Designing a minibinder against a HicB family protein

The target is a putative HicB family RNase H-like nuclease from Rhizobiaceae. The binding site is the edge of a beta sheet, together with the sheet's face, nearby loops and a helix. All effects on binding are estimated from modelled structures, and none has been tested in the lab.

Target sequence: MKTITYKGYQASVEFDDGALFVKVLHIDDVLVAECDRASEAEAVARDLIDAYLADCKEEGREPAKPYRGSFNVRVTPDLHKRAAMNAAEEGISLNSWIGDAIQQKLEHAGRPDRAEGTASGRRHALRA

Starting binder, 64 residues: QRVIFDMGGVRFSYYAPPEEIEEAAEAFAREARRAGLSEEEAERLRRRGLNFFAEFLEEWRARQ

The two are predicted to dock like this:
Amino acid sequence: MKTITYKGYQASVEFDDGALFVKVLHIDDVLVAECDRASEAEAVARDLIDAYLADCKEEGREPAKPYRGSFNVRVTPDLHKRAAMNAAEEGISLNSWIGDAIQQKLEHAGRPDRAEGTASGRRHALRA
Amino acid sequence: QRVIFDMGGVRFSYYAPPEEIEEAAEAFAREARRAGLSEEEAERLRRRGLNFFAEFLEEWRARQ
């Protein structure tokens, strides 16, 4: 997945209903801009973020900030279903289940992945 | 929530609490019509706005 980082914000490029869209991630506001081609996505993201910050400044409102421990994710419908079902089976919220998964992924950052679904043992073989 | 949609040649900025997403989408379609887009394209933008807003609400509820 390709993302764009600008002024502390992150944006994704998504294909939806025959068009490309730049969507700013990890904030409590909804910022989306159409993009005619992938080569323009970085410029579109920067313009969208700049417009948002300008609107906030003009209104005297603090811009939403990412990385406050709350963030939005988008996964395939299949991954969403399987994560939700596993969280329920474990008796924890989907948020808690995802938090655990993120922690484990970060512990293995920069290494070949191992499926989280194998037994609760550590994953190390791919680094060797 | 502040909503900024910049699509179909139309820039739209609107405040919409979660219970008003249909009103926000209709306002976007109205802006599209004012900008000279066809009824077909305005309806397409309305549906896209609703979809992006609904996606946001799903994620927002997961945090609450």

The binder's first strand pairs with the target through backbone hydrogen bonds to target Val30, Val32 and Glu34. Its second helix lies across target Phe21, Val30 and Val32, with the target's acidic Asp17 and Asp28 to either side. Each round edits the best design so far and is compared with it.

Round 1 puts lysine in place of Asp6, and predicted binding is about the same. Either residue in this binder strand makes backbone hydrogen bonds with target Val32 and Glu34 and rests against Ala33, which may be why reversing the charge matters little. Binder Arg11 also gains a salt bridge to target Asp55.

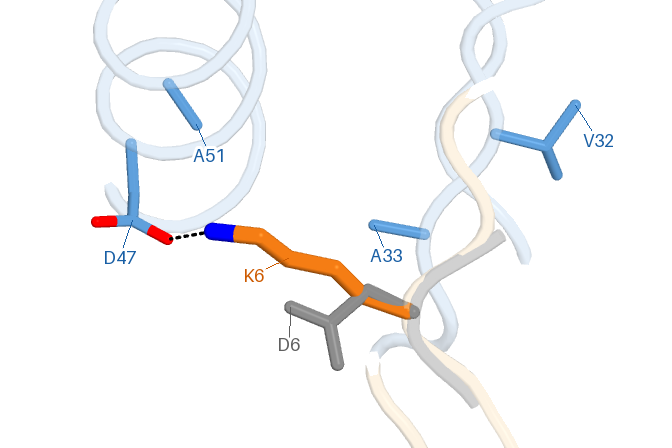
Lysine in place of Asp6, with the old side chain gray, the new one orange, and target Val32, Ala33, Asp47 and Ala51 blue. These views use one predicted model apiece and draw its polar contacts as dashes; only those that persist from model to model count as bonds in the text.

Round 2 tries asparagine in place of Glu55, with a neutral predicted effect. The binder's helix loses a salt bridge to target Lys23, but also sheds a negative charge close to target Glu14. The two changes may cancel.

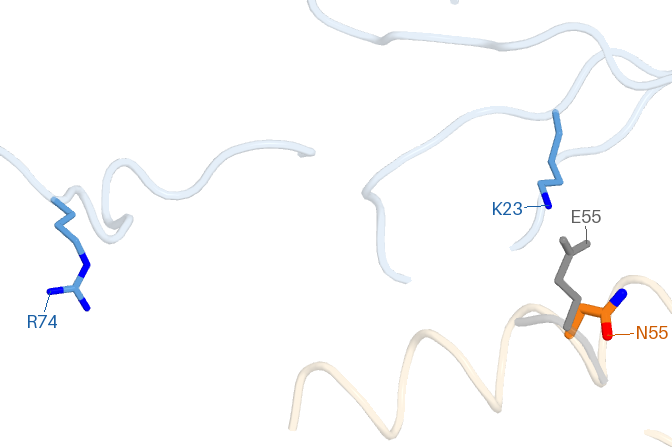
Asparagine in place of Glu55, with target Lys23 and Arg74.

In round 3, glutamine in place of Arg63 leaves predicted binding essentially unchanged. The arginine forms a salt bridge with target Asp28, which glutamine only grazes, so that charge pair seems dispensable.

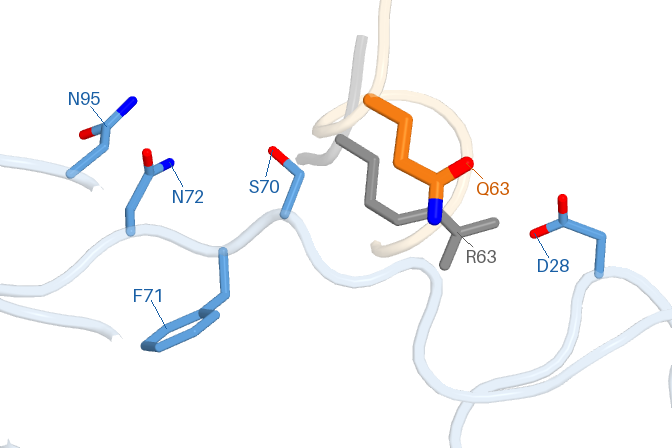
Glutamine in place of Arg63, with target Asp28, Ser70 and Asn72.

Round 4, tryptophan in place of Phe52, is predicted to weaken binding. Phenylalanine sits against target Phe21 and Val32. Tryptophan keeps those contacts and also reaches target Glu14 and Lys23, suggesting that the larger ring overruns the hydrophobic patch into its charged border.

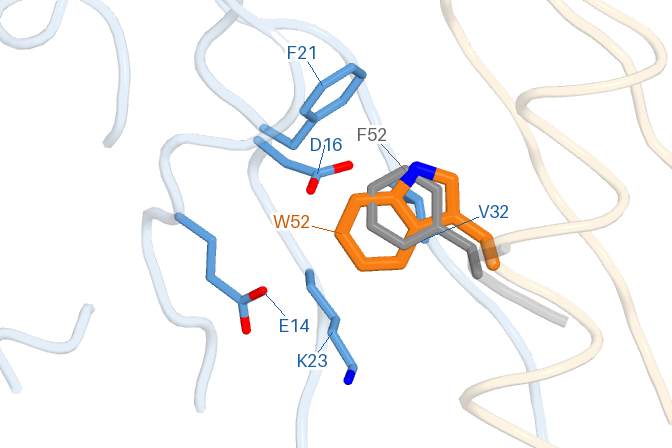
Tryptophan in place of Phe52, with target Glu14, Phe21, Lys23 and Val32.

Round 5 has asparagine in place of Asp6, and predicted binding holds steady. The backbone bonds to target Val32 and Glu34 and the contact with Ala33 all persist, again suggesting that this position needs no negative charge.

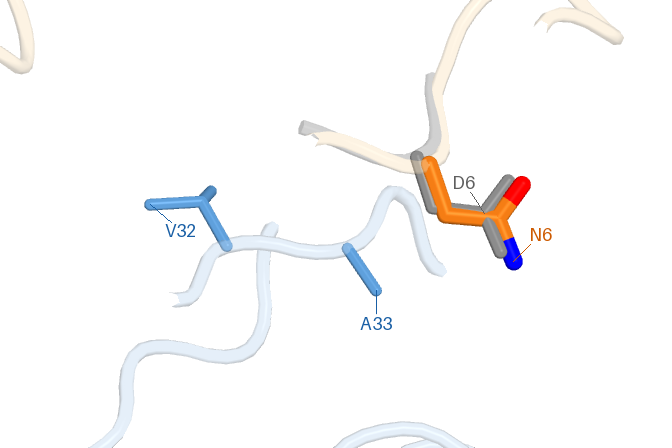
Asparagine in place of Asp6, with target Val32 and Ala33.

With aspartate in place of Phe52, the round 6 design is expected to be a much weaker binder. It cannot be placed reliably on the target, so its contacts are unknown. A short, charged side chain is probably a poor cover for target Phe21 and Val32, since burying a carboxylate strips away its water.

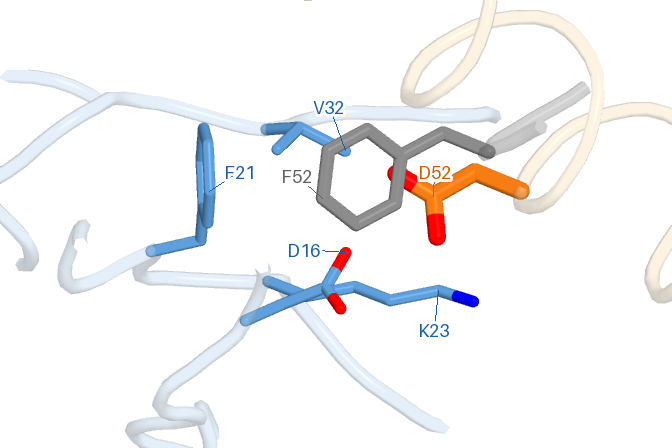
Aspartate in place of Phe52, with target Asp16, Phe21, Lys23 and Val32.

Round 7 puts asparagine in place of Arg48, and the predicted effect is negative. Asparagine still touches target Phe21 but loses the salt bridge to target Asp17. Binder Arg47 takes over that pairing, apparently without making up for the change.

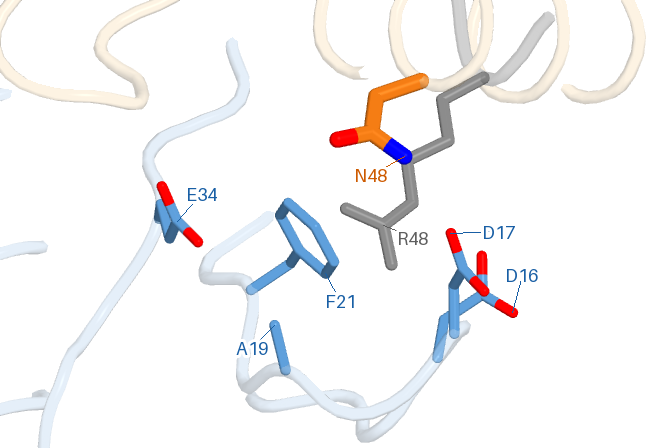
Asparagine in place of Arg48, with target Asp17, Ala19 and Phe21.

Round 8 tries isoleucine in place of Arg48, and predicted binding is about level. Isoleucine lies against target Asp17 and Phe21, and binder Arg47 again picks up the salt bridge. Since that happens with asparagine too, the difference may lie in nonpolar packing on Phe21, which isoleucine and arginine's long stem can both provide. Arg48 stays in the design.

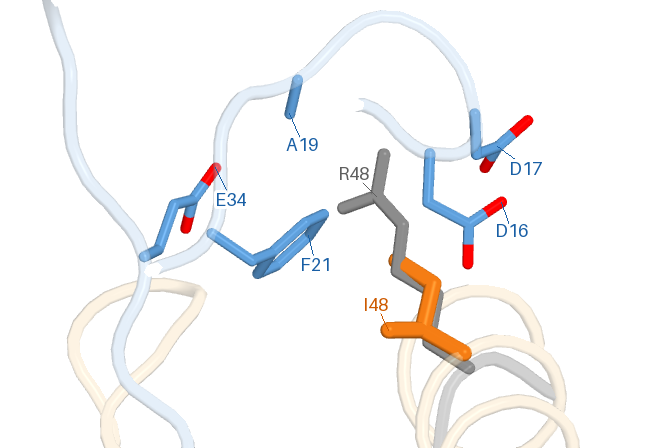
Isoleucine in place of Arg48, with target Asp17, Ala19 and Phe21.

In round 9, arginine in place of Glu58 makes no appreciable difference to predicted binding. Neither side chain at this helix position keeps a lasting contact with the target, so the reversed charge has no obvious partner.

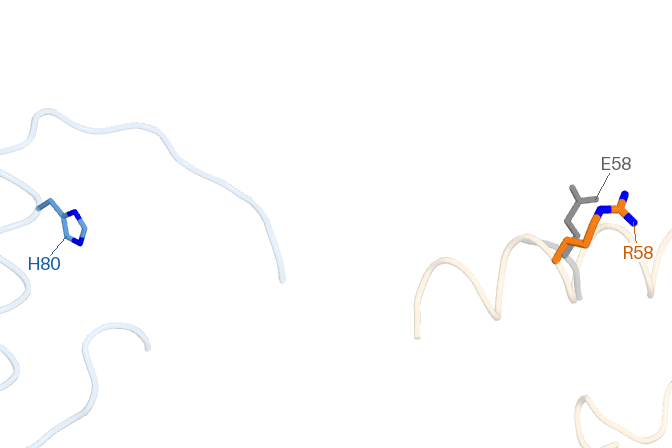
Arginine in place of Glu58, with target His80.

Round 10, methionine in place of Phe52, gives a poorer predicted binder. Methionine touches the same target residues, Phe21 and Val32, and binder Glu55 is no longer close to the like charge of target Glu14, so the contacts alone do not explain the loss. A flat, rigid ring may fit this patch better than a flexible chain.

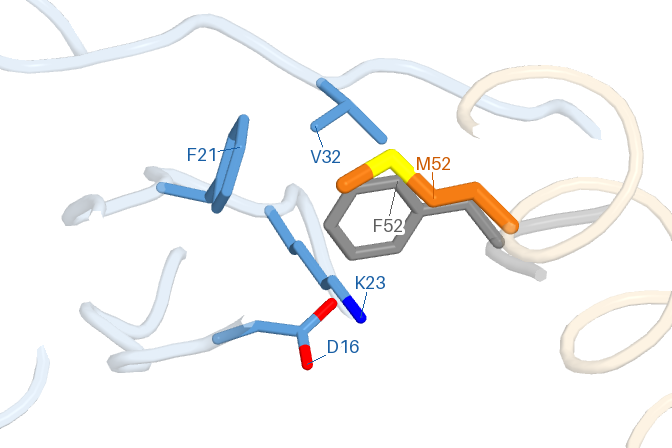
Methionine in place of Phe52, with target Phe21, Lys23 and Val32.

Round 11 puts tyrosine in place of Phe56, and predicted binding is weaker. From the binder's helix, phenylalanine lies against target Asp28, Asp29 and Val30, while tyrosine keeps only Val30. The added hydroxyl may be hard to accommodate beside the target loop.

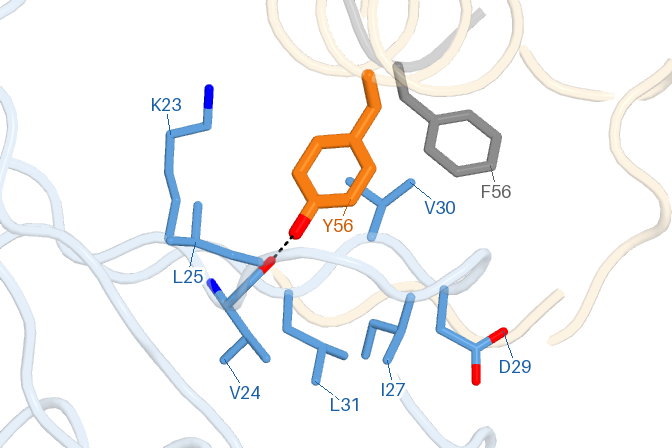
Tyrosine in place of Phe56, with target Ile27, Asp29 and Val30.

In round 12, glycine in place of Asp6 is predicted to weaken binding sharply, and no dependable bound arrangement emerges. Aspartate, lysine and asparagine all support the strand pairing and touch target Ala33. Glycine has no side chain to pack, and its flexibility probably destabilizes the strand.

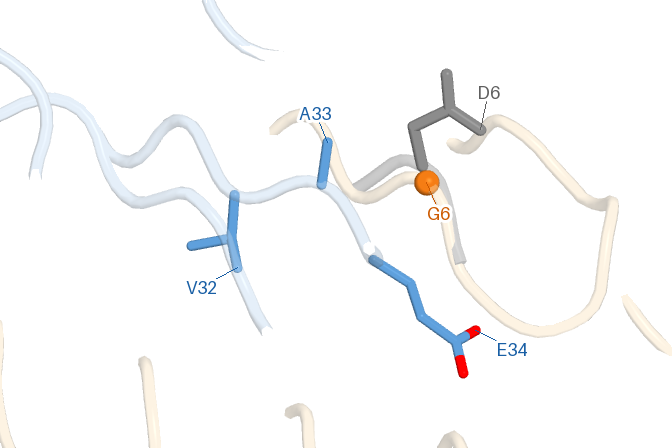
Glycine in place of Asp6, overlaid on the earlier design's pose, with target Val32, Ala33 and Glu34.

Round 13 tries methionine in place of Arg2, with little change in predicted binding. The backbone bonds to target Asp29 and Val30 remain. Methionine gives up a salt bridge to target Glu59, but removes a positive charge near target Arg61 and adds packing against target Tyr52 and Asp55, plausibly an even trade.

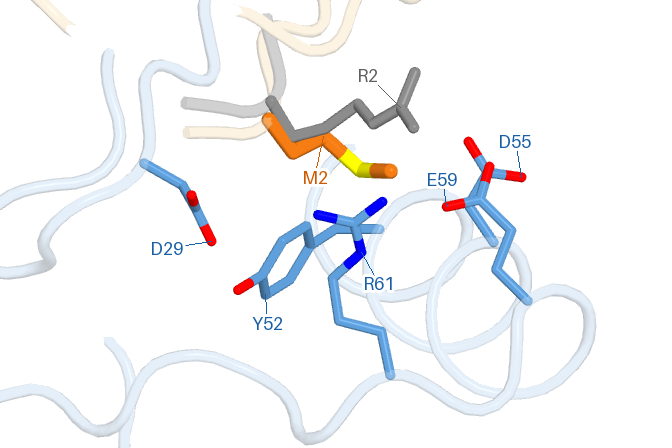
Methionine in place of Arg2, with target Asp29, Tyr52, Asp55, Glu59 and Arg61.

With leucine in place of Phe56, the round 14 design is expected to be a weaker binder. Its position on the target is too uncertain to read contacts from. Leucine is hydrophobic, but may lack the reach and flat face with which phenylalanine spans target Asp28, Asp29 and Val30.

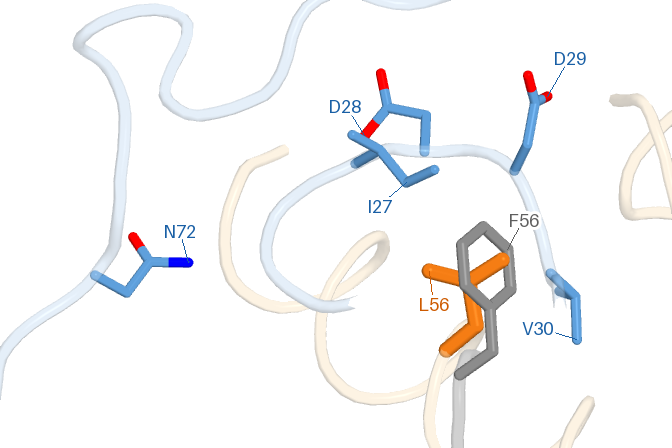
Leucine in place of Phe56, with target Asp28, Asp29 and Val30.

Round 15 puts arginine in place of Gln1, and the predicted effect is negative. Glutamine, at the tip of the binder's first strand, only brushes target Asp28 and Asp29. Arginine leans on Asp28 and hydrogen bonds to its backbone. These contacts look favorable and leave the result unexplained.

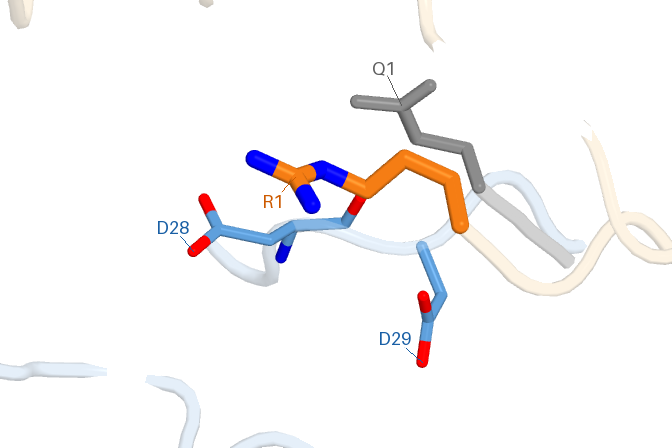
Arginine in place of Gln1, with target Asp28 and Asp29.

Round 16 puts methionine in place of Gln1, and the predicted effect is positive. Methionine settles against target Val30, although binder Val3 loses its own contact with that residue. Glutamine and arginine both lie by the acidic loop, so reaching the hydrophobic valine may be what helps. This becomes the best design so far.

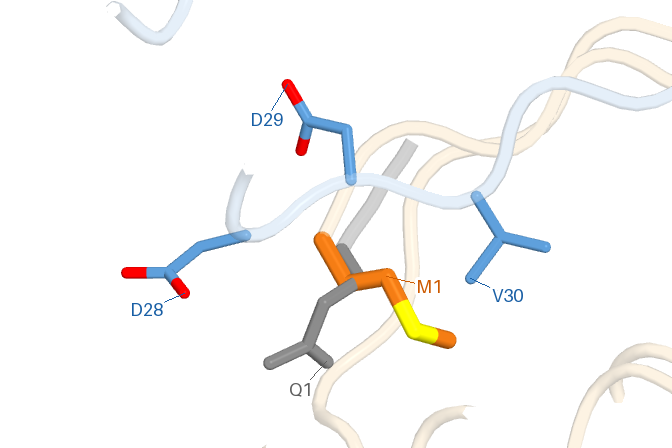
Methionine in place of Gln1, with target Asp28, Asp29 and Val30.

Round 17 adds leucine in place of Phe53, which is predicted to strengthen binding. Both side chains contact target Val30 from the helix, but their neighbors adjust. Binder Val3 regains Val30 as binder Phe5 loses it, binder Met7 meets target Glu34, and binder Phe52 reaches target Lys23. The smaller leucine may let strand and helix settle more snugly on the sheet. The edit is carried forward with Met1.

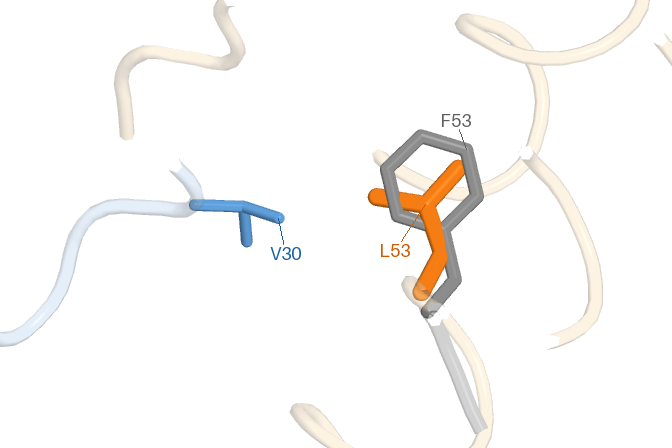
Leucine in place of Phe53, with target Val30.

In round 18, threonine in place of Ala62 leaves predicted binding much as it is. Alanine, near the end of the binder's helix, hardly reaches target Asn72, while threonine makes a backbone hydrogen bond to it. Such a peripheral bond may gain little over bonding to water, and the edit is not kept.

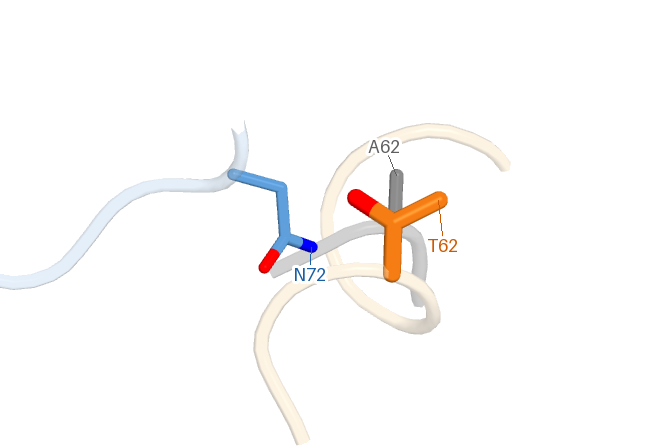
Threonine in place of Ala62, with target Asn72.

Round 19 tries tyrosine in place of Phe56, now alongside Met1 and Leu53, and yields a poorer predicted binder. Tyrosine keeps the packing against target Asp28, Asp29 and Val30, adds Ile27, and hydrogen bonds to that loop's backbone. Binder Arg63 also comes near the like charge of target Arg68. Since tyrosine loses in both settings, fitting its hydroxyl here may cost more than any new bonds return.

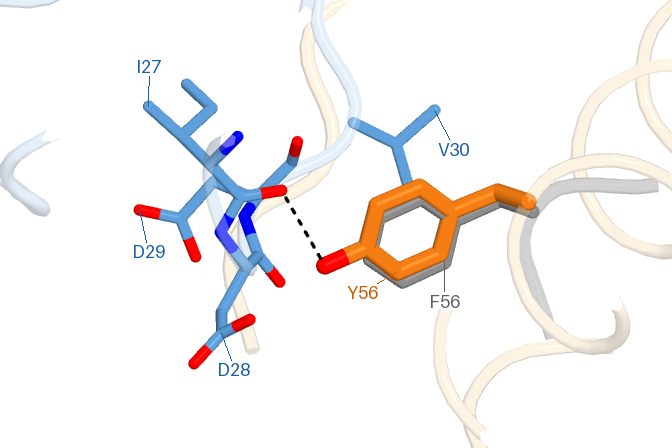
Tyrosine in place of Phe56, with target Ile27, Asp28, Asp29 and Val30.

The best design overall is that of round 17, with methionine in place of Gln1 and leucine in place of Phe53. Its predicted binding is far stronger than the starting design's, and its interface is modelled with confidence.

Final sequence: MRVIFDMGGVRFSYYAPPEEIEEAAEAFAREARRAGLSEEEAERLRRRGLNFLAEFLEEWRARQ

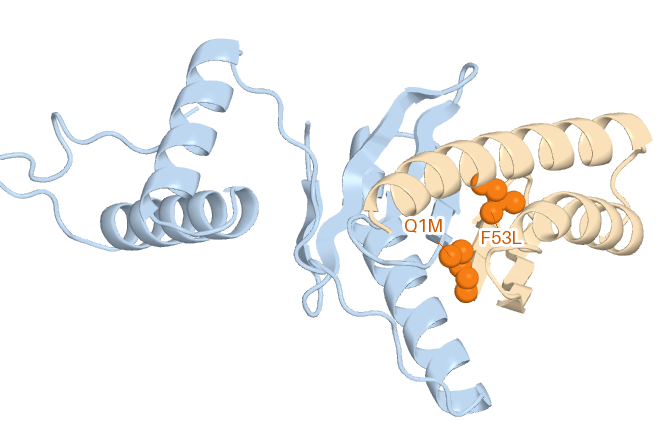
The final complex, with the target pale blue, the binder pale orange, and binder Met1 and Leu53 as orange spheres.

For this target, the predictions favor a binder strand paired with target Val30, Val32 and Glu34 through the backbone of binder positions 2, 4 and 6, with binder Ile4 against target Leu31, Leu48 and Tyr52. Position 2 accepts arginine or methionine. Position 6 accepts aspartate, asparagine or lysine, but glycine should be avoided.

They also favor closely fitted hydrophobic side chains over target Phe21, Val30 and Val32. On the binder, that means methionine at 1, leucine at 53 and phenylalanine at both 52 and 56, with arginine or isoleucine at 48. The choices to avoid are tryptophan, methionine and especially aspartate at 52, tyrosine or leucine at 56, asparagine at 48 and arginine at 1. Charges at binder positions 55, 58 and 63 can each be changed with little predicted effect. Although acidic residues surround the site, predicted binding seems to depend more on a stable strand and nonpolar fit than on any one salt bridge or extra hydrogen bond.